The site on this DUF3558 family protein from Rhodococcus poses a problem of mixed chemistry. Its strands carry aromatic residues among glutamines, threonines and arginines, and its loops set aliphatic side chains beside charged ones. A binder has to cover the greasy parts without stranding polar groups away from water.

The target sequence is: MGSPVAELWDPCSLPADVLLSVEVEPEPRNATTQQQGDYQWKFCTFELEQSLLTVFSTTTPFDDVAADVRATERQPIFVAGEPAVQFLVPEISPIPSCFVSTGRSFGTVQFRVTERSVGTFPISEICASARLLADALADNAN

The starting binder is a 113-residue nanobody: QVQLQESGGGLVQPGGSLRLSCAASGTYISDGLVGWYRQAPGKERELVASIFFLGSINYAESVEGRFTISRDNVKNTLYLQMNSLKPEDTAMYYCRDDLYNSWGQGTQVTVSS

Predicted complex (target, then binder):
């Protein structure tokens, strides 16, 4: 035991039967690992019929993710009975996306739903999808 | 359909500079992890530089200090400024959008005296 950093959960490890139960395509999965400052990020992208789900795992503490200055319209919520935050990251992309983040012992898990096509849904529906998916998947995101 | 179109490759002398561009459509390069990869003949494709939607930038050790990745969200275009080019930088350069697992067709960079 030499490292203080916990092993990151791999978002591409989500079980196929759990993904299918909420109409997320279990394949293909695209795993990526990135370093940002002192923190590590892994993410996996999954397809929905009309949008994309990206699941992020990071060693970044939940409080730091929730306090990111680029995040707007922060709403404290609960996901699978645990504290979470819903937020937007405005004006980086003309395609709307909505984020739901919740804390873990290793840092943070974040669920993002992004439209596949420009301007199809109001942001409230995109965020509702993000909350629904986060609620369904969070117990498998450990 | 996501499309990525690279341009700006060519033949250049050692020590020279090139600027690669990757024009994107059907996706927005600001949304995920976008980057440049390169592949020399007989070798595996390797990461050169990437930029994360939160702004974190990573470079391969062999190019750090010489190459600069950037993006223009208005033009939806990713750039790679390559300075102090060396013969070992000779490769086909590809743009990738990790969000859609999409690759461009590539642009050839050849560094030769």
């Amino acid at each position: 035991m030499g490292s203080p950093v916990a092993e990151l959960w791999d978002p591409c490890s989500l079980p196929a039967d759990v993904l299918l139960s909420v109409e997320v395509e279990p394949e293909p999965r695209n795993a990526t690992t990135q370093q940002q400052g002192d923190y590590q990020w892994k993410f996996c992208t999954f397809e929905l019929e009309q949008s994309l789900l990206t699941v992020f795992s990071t060693t970044t503490p939940f409080d730091d993710v929730a306090a990111d200055v680029r995040a707007t319209e922060r709403q404290p919520i609960f996901v699978a009975g645990e504290p979470a935050v819903q937020f937007l990251v405005p004006e980086i992309s003309p395609i709307p996306s909505c984020f739901v983040s919740t804390g873990r012992s290793f840092g943070t898990v974040q669920f993002r739903v992004t439209e596949r096509s420009v301007g199809t849904f109001p942001i409230s529906e995109i965020c509702a999808s993000a909350r629904l998916l986060a609620d369904a998947l969070a117990d498998n995101a450990n | 359909q996501v499309q990525l179109q690279e341009s700006g490759g060519g033949l250049v002398q050692p020590g020279g500079s090139l600027r690669l561009s990757c024009a994107a459509s059907g996706t927005y390069i600001s949304d995920g992890l976008v980057g440049w990869y390169r592949q020399a003949p007989g070798k595996e494709r390797e990461l050169v530089a990437s930029i994360f939607f939160l702004g974190s930038i990573n470079y391969a050790e062999s190019v750090e200090g010489r190459f600069t990745i950037s993006r223009d969200n208005v033009k939806n275009t990713l750039y790679l400024q390559m300075n102090s080019l060396k013969p070992e930088d000779t490769a086909m350069y590809y743009c990738r959008d990790d969000l859609y697992n999409s690759w461009g067709q590539g642009t050839q960079v050849t560094v030769s005296s």

Every structure and binding effect described here is computed, not measured. Numbering runs sequentially along each chain and follows no antibody scheme. The starting design, which has no reliably modelled position on the target, is the first running best.

## Variant 1: Y28N+F53Y

Against the running best, the predicted binding outcome for Y28N+F53Y is a wash. A small amide replaces a ring in CDR1, the first binding loop, while a CDR2 ring gains a hydroxyl. Neither design can be placed with confidence, so contacts offer no explanation. The starting design stays.

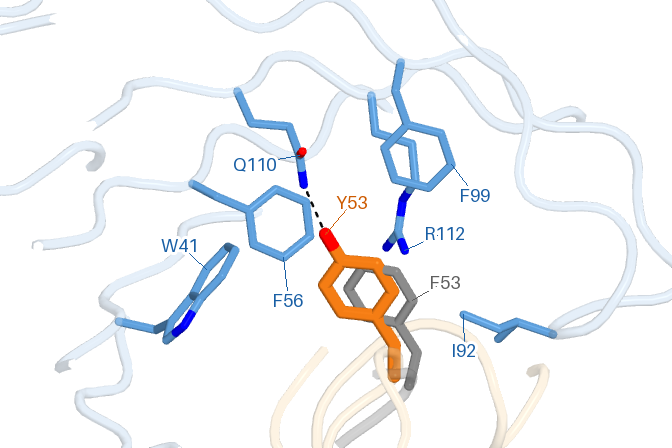
Binder edit F53Y, with the old side chain gray, the new one orange, and target residues including W41, F99 and Q110 blue. These views use one predicted model apiece and draw its polar contacts as dashes; some don't hold up in repeat predictions, and the text doesn't count them.

## Variant 2: S30L+N101L

Introducing S30L+N101L decreases the binder's predicted affinity. Small polar residues in CDR1 and CDR3 become leucines, but the added hydrophobic surface yields no dependable pose from which to read a cause. Both edits are dropped.

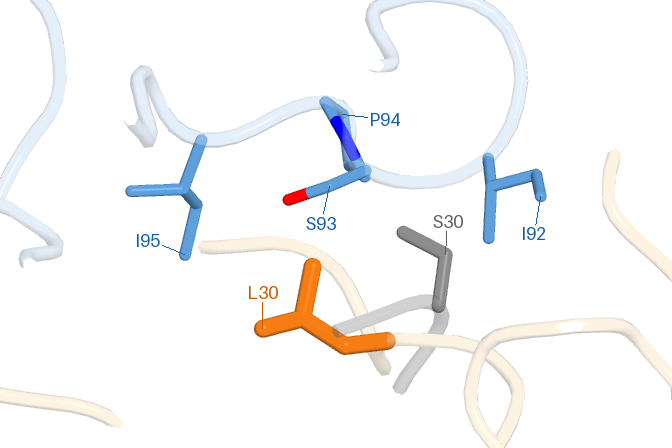
Binder edit S30L with target residues I92, S93, P94 and I95.

## Variant 3: Y28R+R96Y

The binder is changed by Y28R+R96Y, and what follows is impaired binding in the prediction. CDR1 trades a ring for a positive charge, and CDR3 does the reverse. Placement remains uncertain, leaving the loss unexplained, and neither edit is kept.

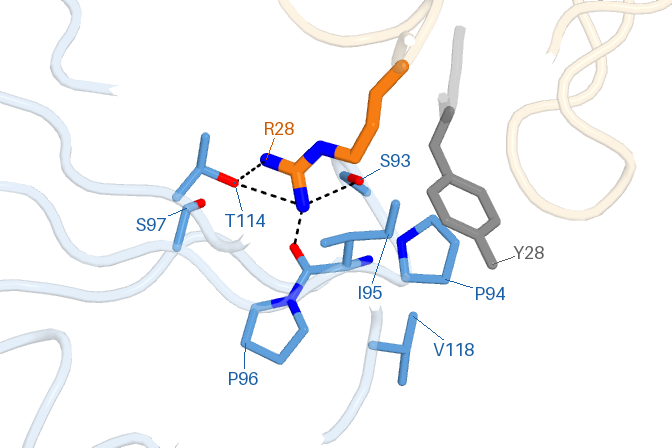
Binder edit Y28R with target residues including P94, I95 and V118.

## Variant 4: L54W+S56G

The computed consequence of L54W+S56G is greatly strengthened binding. With these CDR2 edits, the binder takes up a well-defined position. Its W54 rests against target W41, V65, D68, F87 and Q110, while its G56 grazes target Q36.

Tryptophan offers a broader, flatter surface than leucine and plausibly anchors the loop in this partly aromatic patch. Glycine may help by making room or allowing an unusual backbone turn. The edits arrive together, so neither can take sole credit, and both enter the new running best.

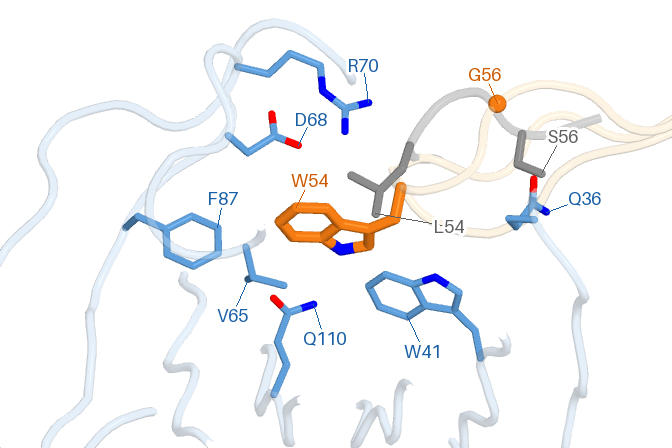
Binder edits L54W+S56G with target residues including Q36, W41, V65, D68 and F87.

## Variant 5: Y28I+F52I

The Y28I+F52I variant is expected to lose a great deal of affinity. In the running best, Y28 of CDR1 lies against target P94, I95 and V118, and F52 of CDR2 meets target Q36, W41, F43 and F56. With isoleucines in their place, the defined pose disappears. Isoleucine is hydrophobic too, so ring shape or reach probably matters at one or both positions. Variant 4 stays.

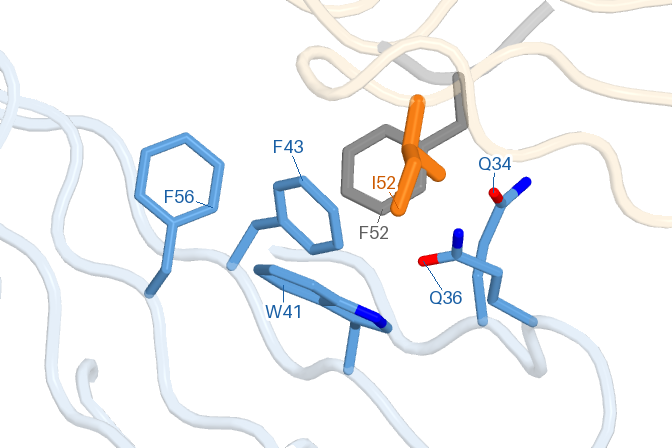
Binder edit F52I with target residues Q34, Q36, W41, F43 and F56.

## Variant 6: I29L+S30R

The binder bearing I29L+S30R falls far short of the running best in predicted binding. Before these CDR1 edits, binder I29 hydrogen-bonds through its backbone to target S93, and binder S30 brushes target S93 and I95. Afterwards the binder has no reliable placement. Arginine may be too bulky here, or leucine's different branching may shift the loop. Both are discarded.

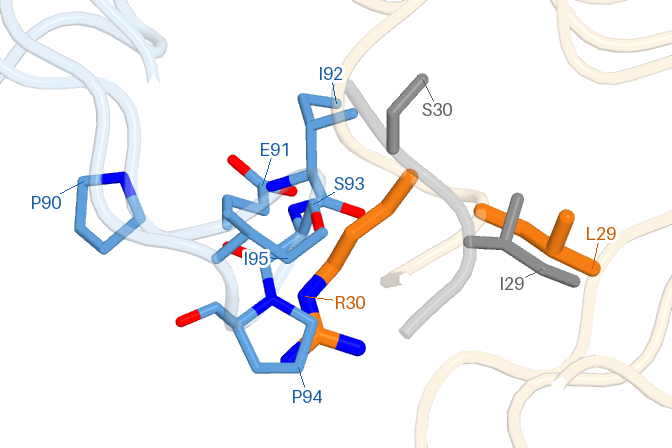
Binder edits I29L+S30R, laid onto the earlier design's pose, with target residues P90 through I95.

## Variant 7: W54Y+I57K

For W54Y+I57K, the modelled binding outcome is a large loss. In CDR2, W54 had covered the patch around target W41, V65 and F87, whereas I57 had no lasting contact. The variant cannot be positioned confidently. Tyrosine's smaller ring may fill the patch poorly, though the new lysine could also contribute. Variant 4 remains the running best.

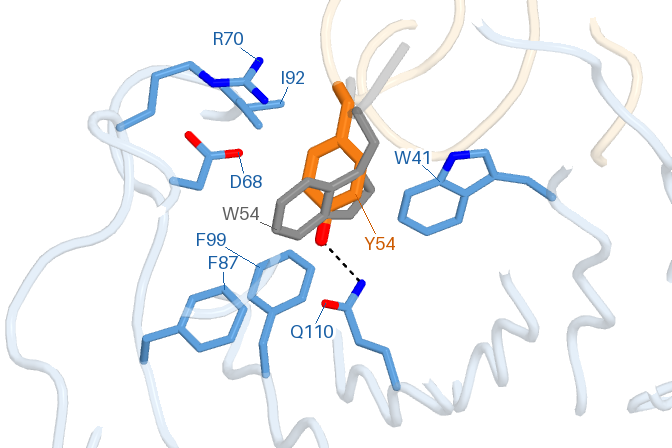
Binder edit W54Y with target residues including W41, D68, F87 and Q110.

## Variant 8: S50P+Y100R

Introducing S50P+Y100R sharply decreases predicted affinity. S50 in CDR2 had only skimmed target Q34. Y100 in CDR3 had leaned on target L52 and I95, with a backbone hydrogen bond to target R29. No trustworthy pose survives the change. Proline may distort the start of CDR2, and arginine would bring like charge toward target R29. Neither edit is kept.

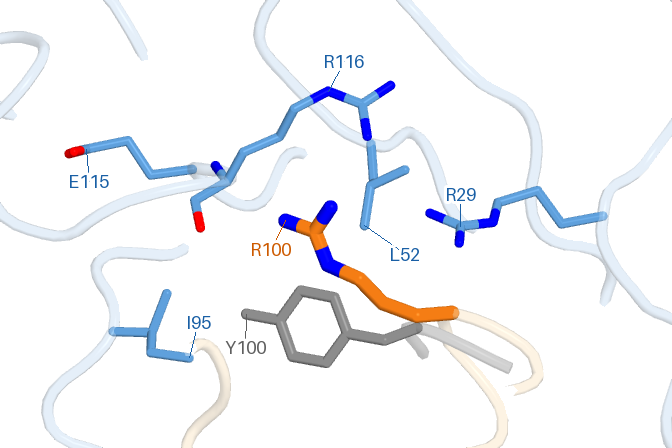
Binder edit Y100R, laid onto the earlier design's pose, with target residues including R29, L52 and I95.

## Variant 9: I29F+N101G

The binder is changed by I29F+N101G, and enhanced binding is predicted to follow. F29 in CDR1 keeps the backbone hydrogen bond to target S93, and its ring adds no target contact. In CDR3, N101 had lightly touched target R29 and N30, while G101 grazes only N30.

These local contacts do not explain the gain. Elsewhere, binder D31 now meets target V89 and F99, binder D98 meets target F43, and binder F53 leaves target F99. The edits may therefore act by reseating the loops. Both are carried forward.

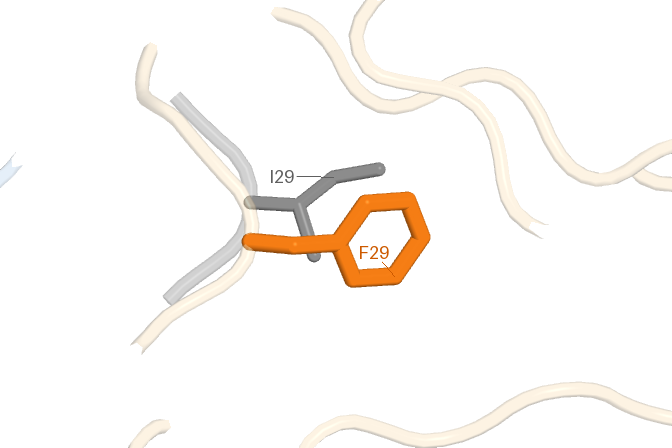
Binder edit I29F, with no target residue close enough to be drawn.

## Variant 10: F53T+G56D

The predicted consequence of F53T+G56D is weakened binding. In CDR2, F53 had contacted target R70, V89 and I92, with a backbone hydrogen bond to R70, whereas T53 contacts only target F99. Binder D56 forms a salt bridge with target R70 in place of glycine's backbone bond to target Q36. The new charge pair apparently does not repay what is lost, and variant 9 stays.

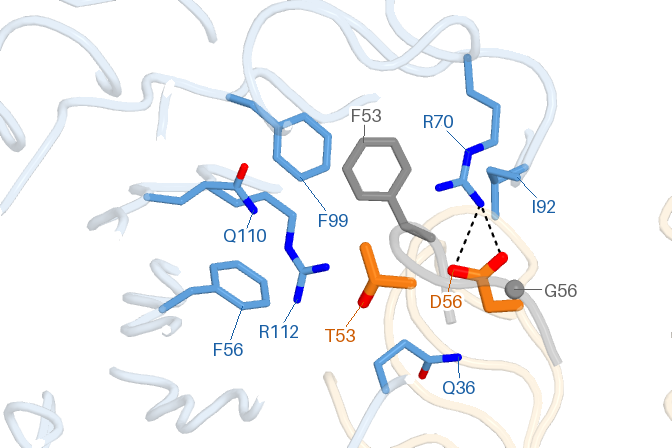
Binder edits F53T+G56D with target residues including Q36, R70, I92 and F99.

## Variant 11: Y28V+Y100D

The Y28V+Y100D variant is expected to lose affinity. Binder V28 still meets target P94 and I95 but no longer reaches V118. Binder D100 only brushes target R29 and N30, giving up the backbone bond to R29, and binder L99 loses its backbone bond to target N30. New polar contacts, including a salt bridge from binder D98 to target R112, seem not to compensate. The edits are dropped.

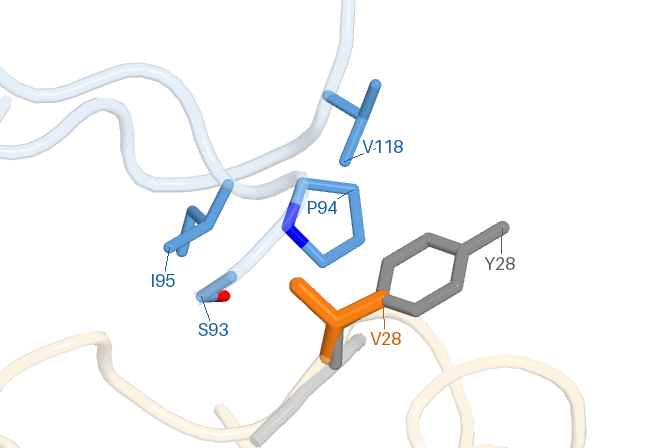
Binder edit Y28V with target residues S93, P94, I95 and V118.

## Variant 12: W54A+G56F

The binder bearing W54A+G56F underperforms the running best by a wide margin in computed binding. Its W54 had pressed against target W41, V65 and D68, while A54 makes only glancing contact with target D68, R70 and I92. Binder F56 lies against target Q36 but lacks glycine's backbone bond to it. A ring at position 56 appears to be no substitute for one at 54. Variant 9 stays.

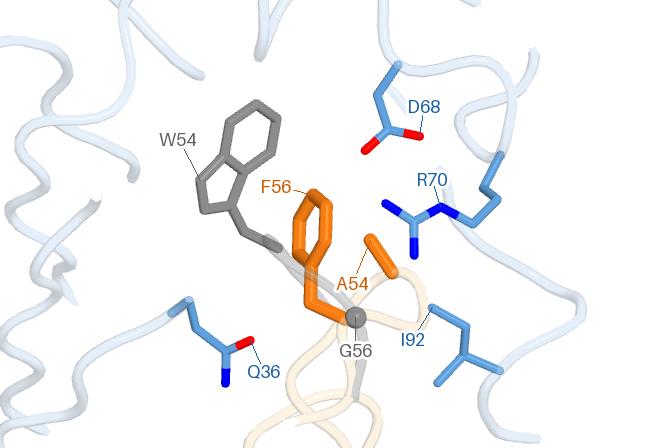
Binder edits W54A+G56F, with the old binder laid onto the new pose, beside target residues Q36, D68, R70 and I92.

## Variant 13: F53Y+R96N

Compared with the running best, the predicted binding outcome for F53Y+R96N is a gain. The ring at binder position 53 moves from target R70, V89 and I92 to target W41, F87 and F99, and the tyrosine hydrogen-bonds to target Q110. In CDR3, N96 loses arginine's hydrogen bond to target T32 and finds no steady partner.

Tyrosine plausibly suits an aromatic patch with an amide beside it, although the pairing prevents firm credit. F53Y brought no gain in variant 1, with a different partner edit and no settled pose, so context seems to matter. Both edits are carried forward.

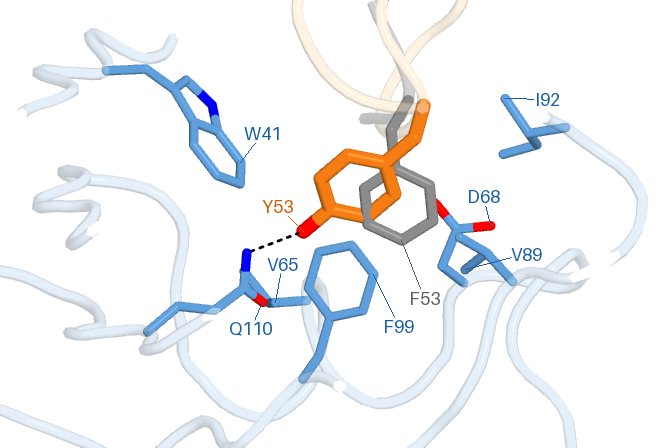
Binder edit F53Y with target residues including W41, F99 and Q110.

## Variant 14: Y53L+G56V

Introducing Y53L+G56V greatly decreases modelled affinity. Binder L53 keeps contact with target F99 but loses W41, F87 and the hydrogen bond to Q110. Binder V56 merely skims target Q36 and R70, and the backbone bonds from binder positions 54 and 56 to target Q36 vanish. Leucine has no hydroxyl to offer, and branched valine may disfavor the backbone shape that glycine allows. Variant 13 stays.

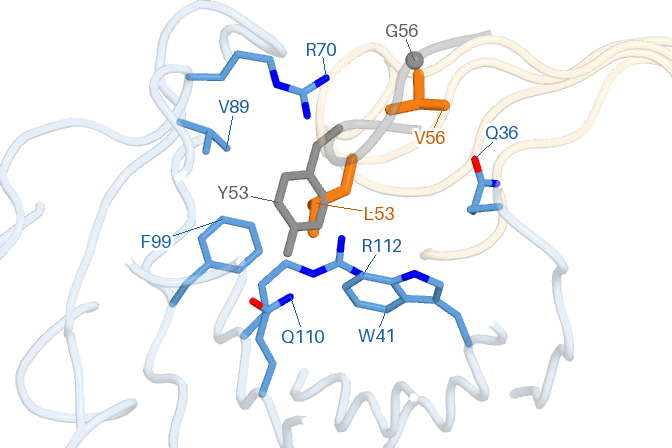
Binder edits Y53L+G56V with target residues including Q36, W41, F99 and Q110.

## Variant 15: Y28F+N96R

The binder is changed by Y28F+N96R, and the prediction is enhanced binding. Binder F28 covers target P94, I95 and V118 as tyrosine did, suggesting that the hydroxyl is dispensable there. The restored binder R96 hydrogen-bonds to target T32 and the backbone of target A31.

Nearby, binder D98 trades a backbone bond to target N30 for a salt bridge with target R112, and binder L99 regains its backbone bond to target N30. Arginine's reach may help seat CDR3, though its contribution is not isolated. Both edits are kept.

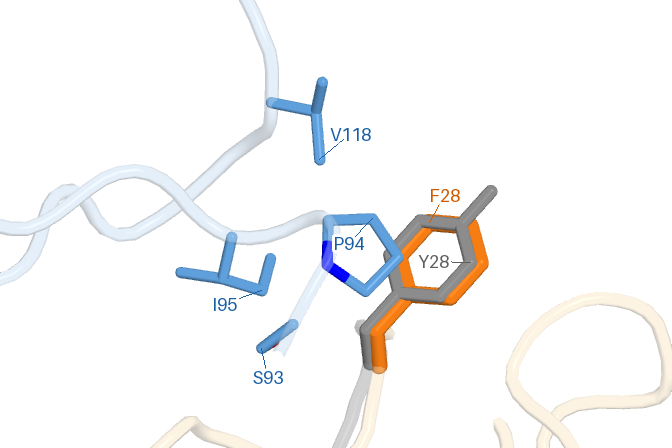
Binder edit Y28F with target residues S93, P94, I95 and V118.

## The resulting design

Variant 15 is the overall best, with far better predicted binding than the start. It carries Y28F+I29F+F53Y+L54W+S56G+N101G, and position 96 is back to its original arginine.

Its sequence is: QVQLQESGGGLVQPGGSLRLSCAASGTFFSDGLVGWYRQAPGKERELVASIFYWGGINYAESVEGRFTISRDNVKNTLYLQMNSLKPEDTAMYYCRDDLYGSWGQGTQVTVSS

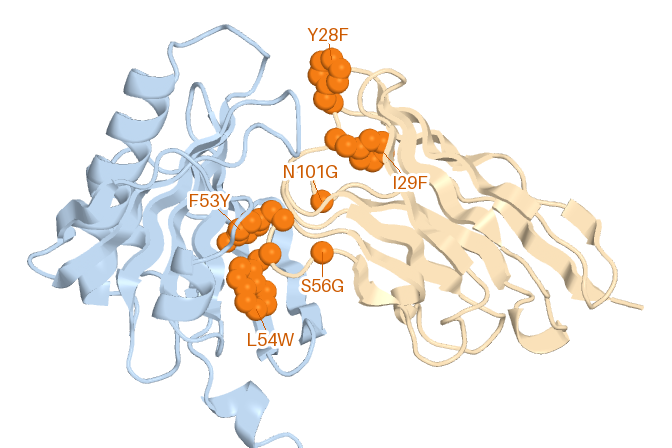
The whole final complex, with the target pale blue, the binder pale orange and side chains that differ from the start as orange spheres.

## What this target wants

Because every variant pairs two edits, preferences at single positions are inferences. The predictions chiefly favor an aromatic CDR2: F52 against target W41, F43 and F56; Y53 against target F87 and F99, bonding to Q110; and W54 across target Y39, W41, V65 and D68. They also favor glycine at binder position 56, whose backbone bonds to target Q36.

In CDR1, they favor a ring at position 28 over target P94, I95 and V118, alongside binder F29 and S30. Binder D31 and D98, never edited, both form modelled salt bridges with target R112. In CDR3, the favored design has a long hydrogen-bond donor at 96, hydrophobic side chains at 99 and 100 against target L52, and glycine at 101.

The predictions disfavor variants that replace the binder's rings at 28, 52 or 53 with aliphatic side chains, shrink W54, put aspartate, valine or phenylalanine at 56, enlarge S30, or place a charge at 100. A new salt bridge does not appear to be worth sacrificing aromatic packing and backbone hydrogen bonds.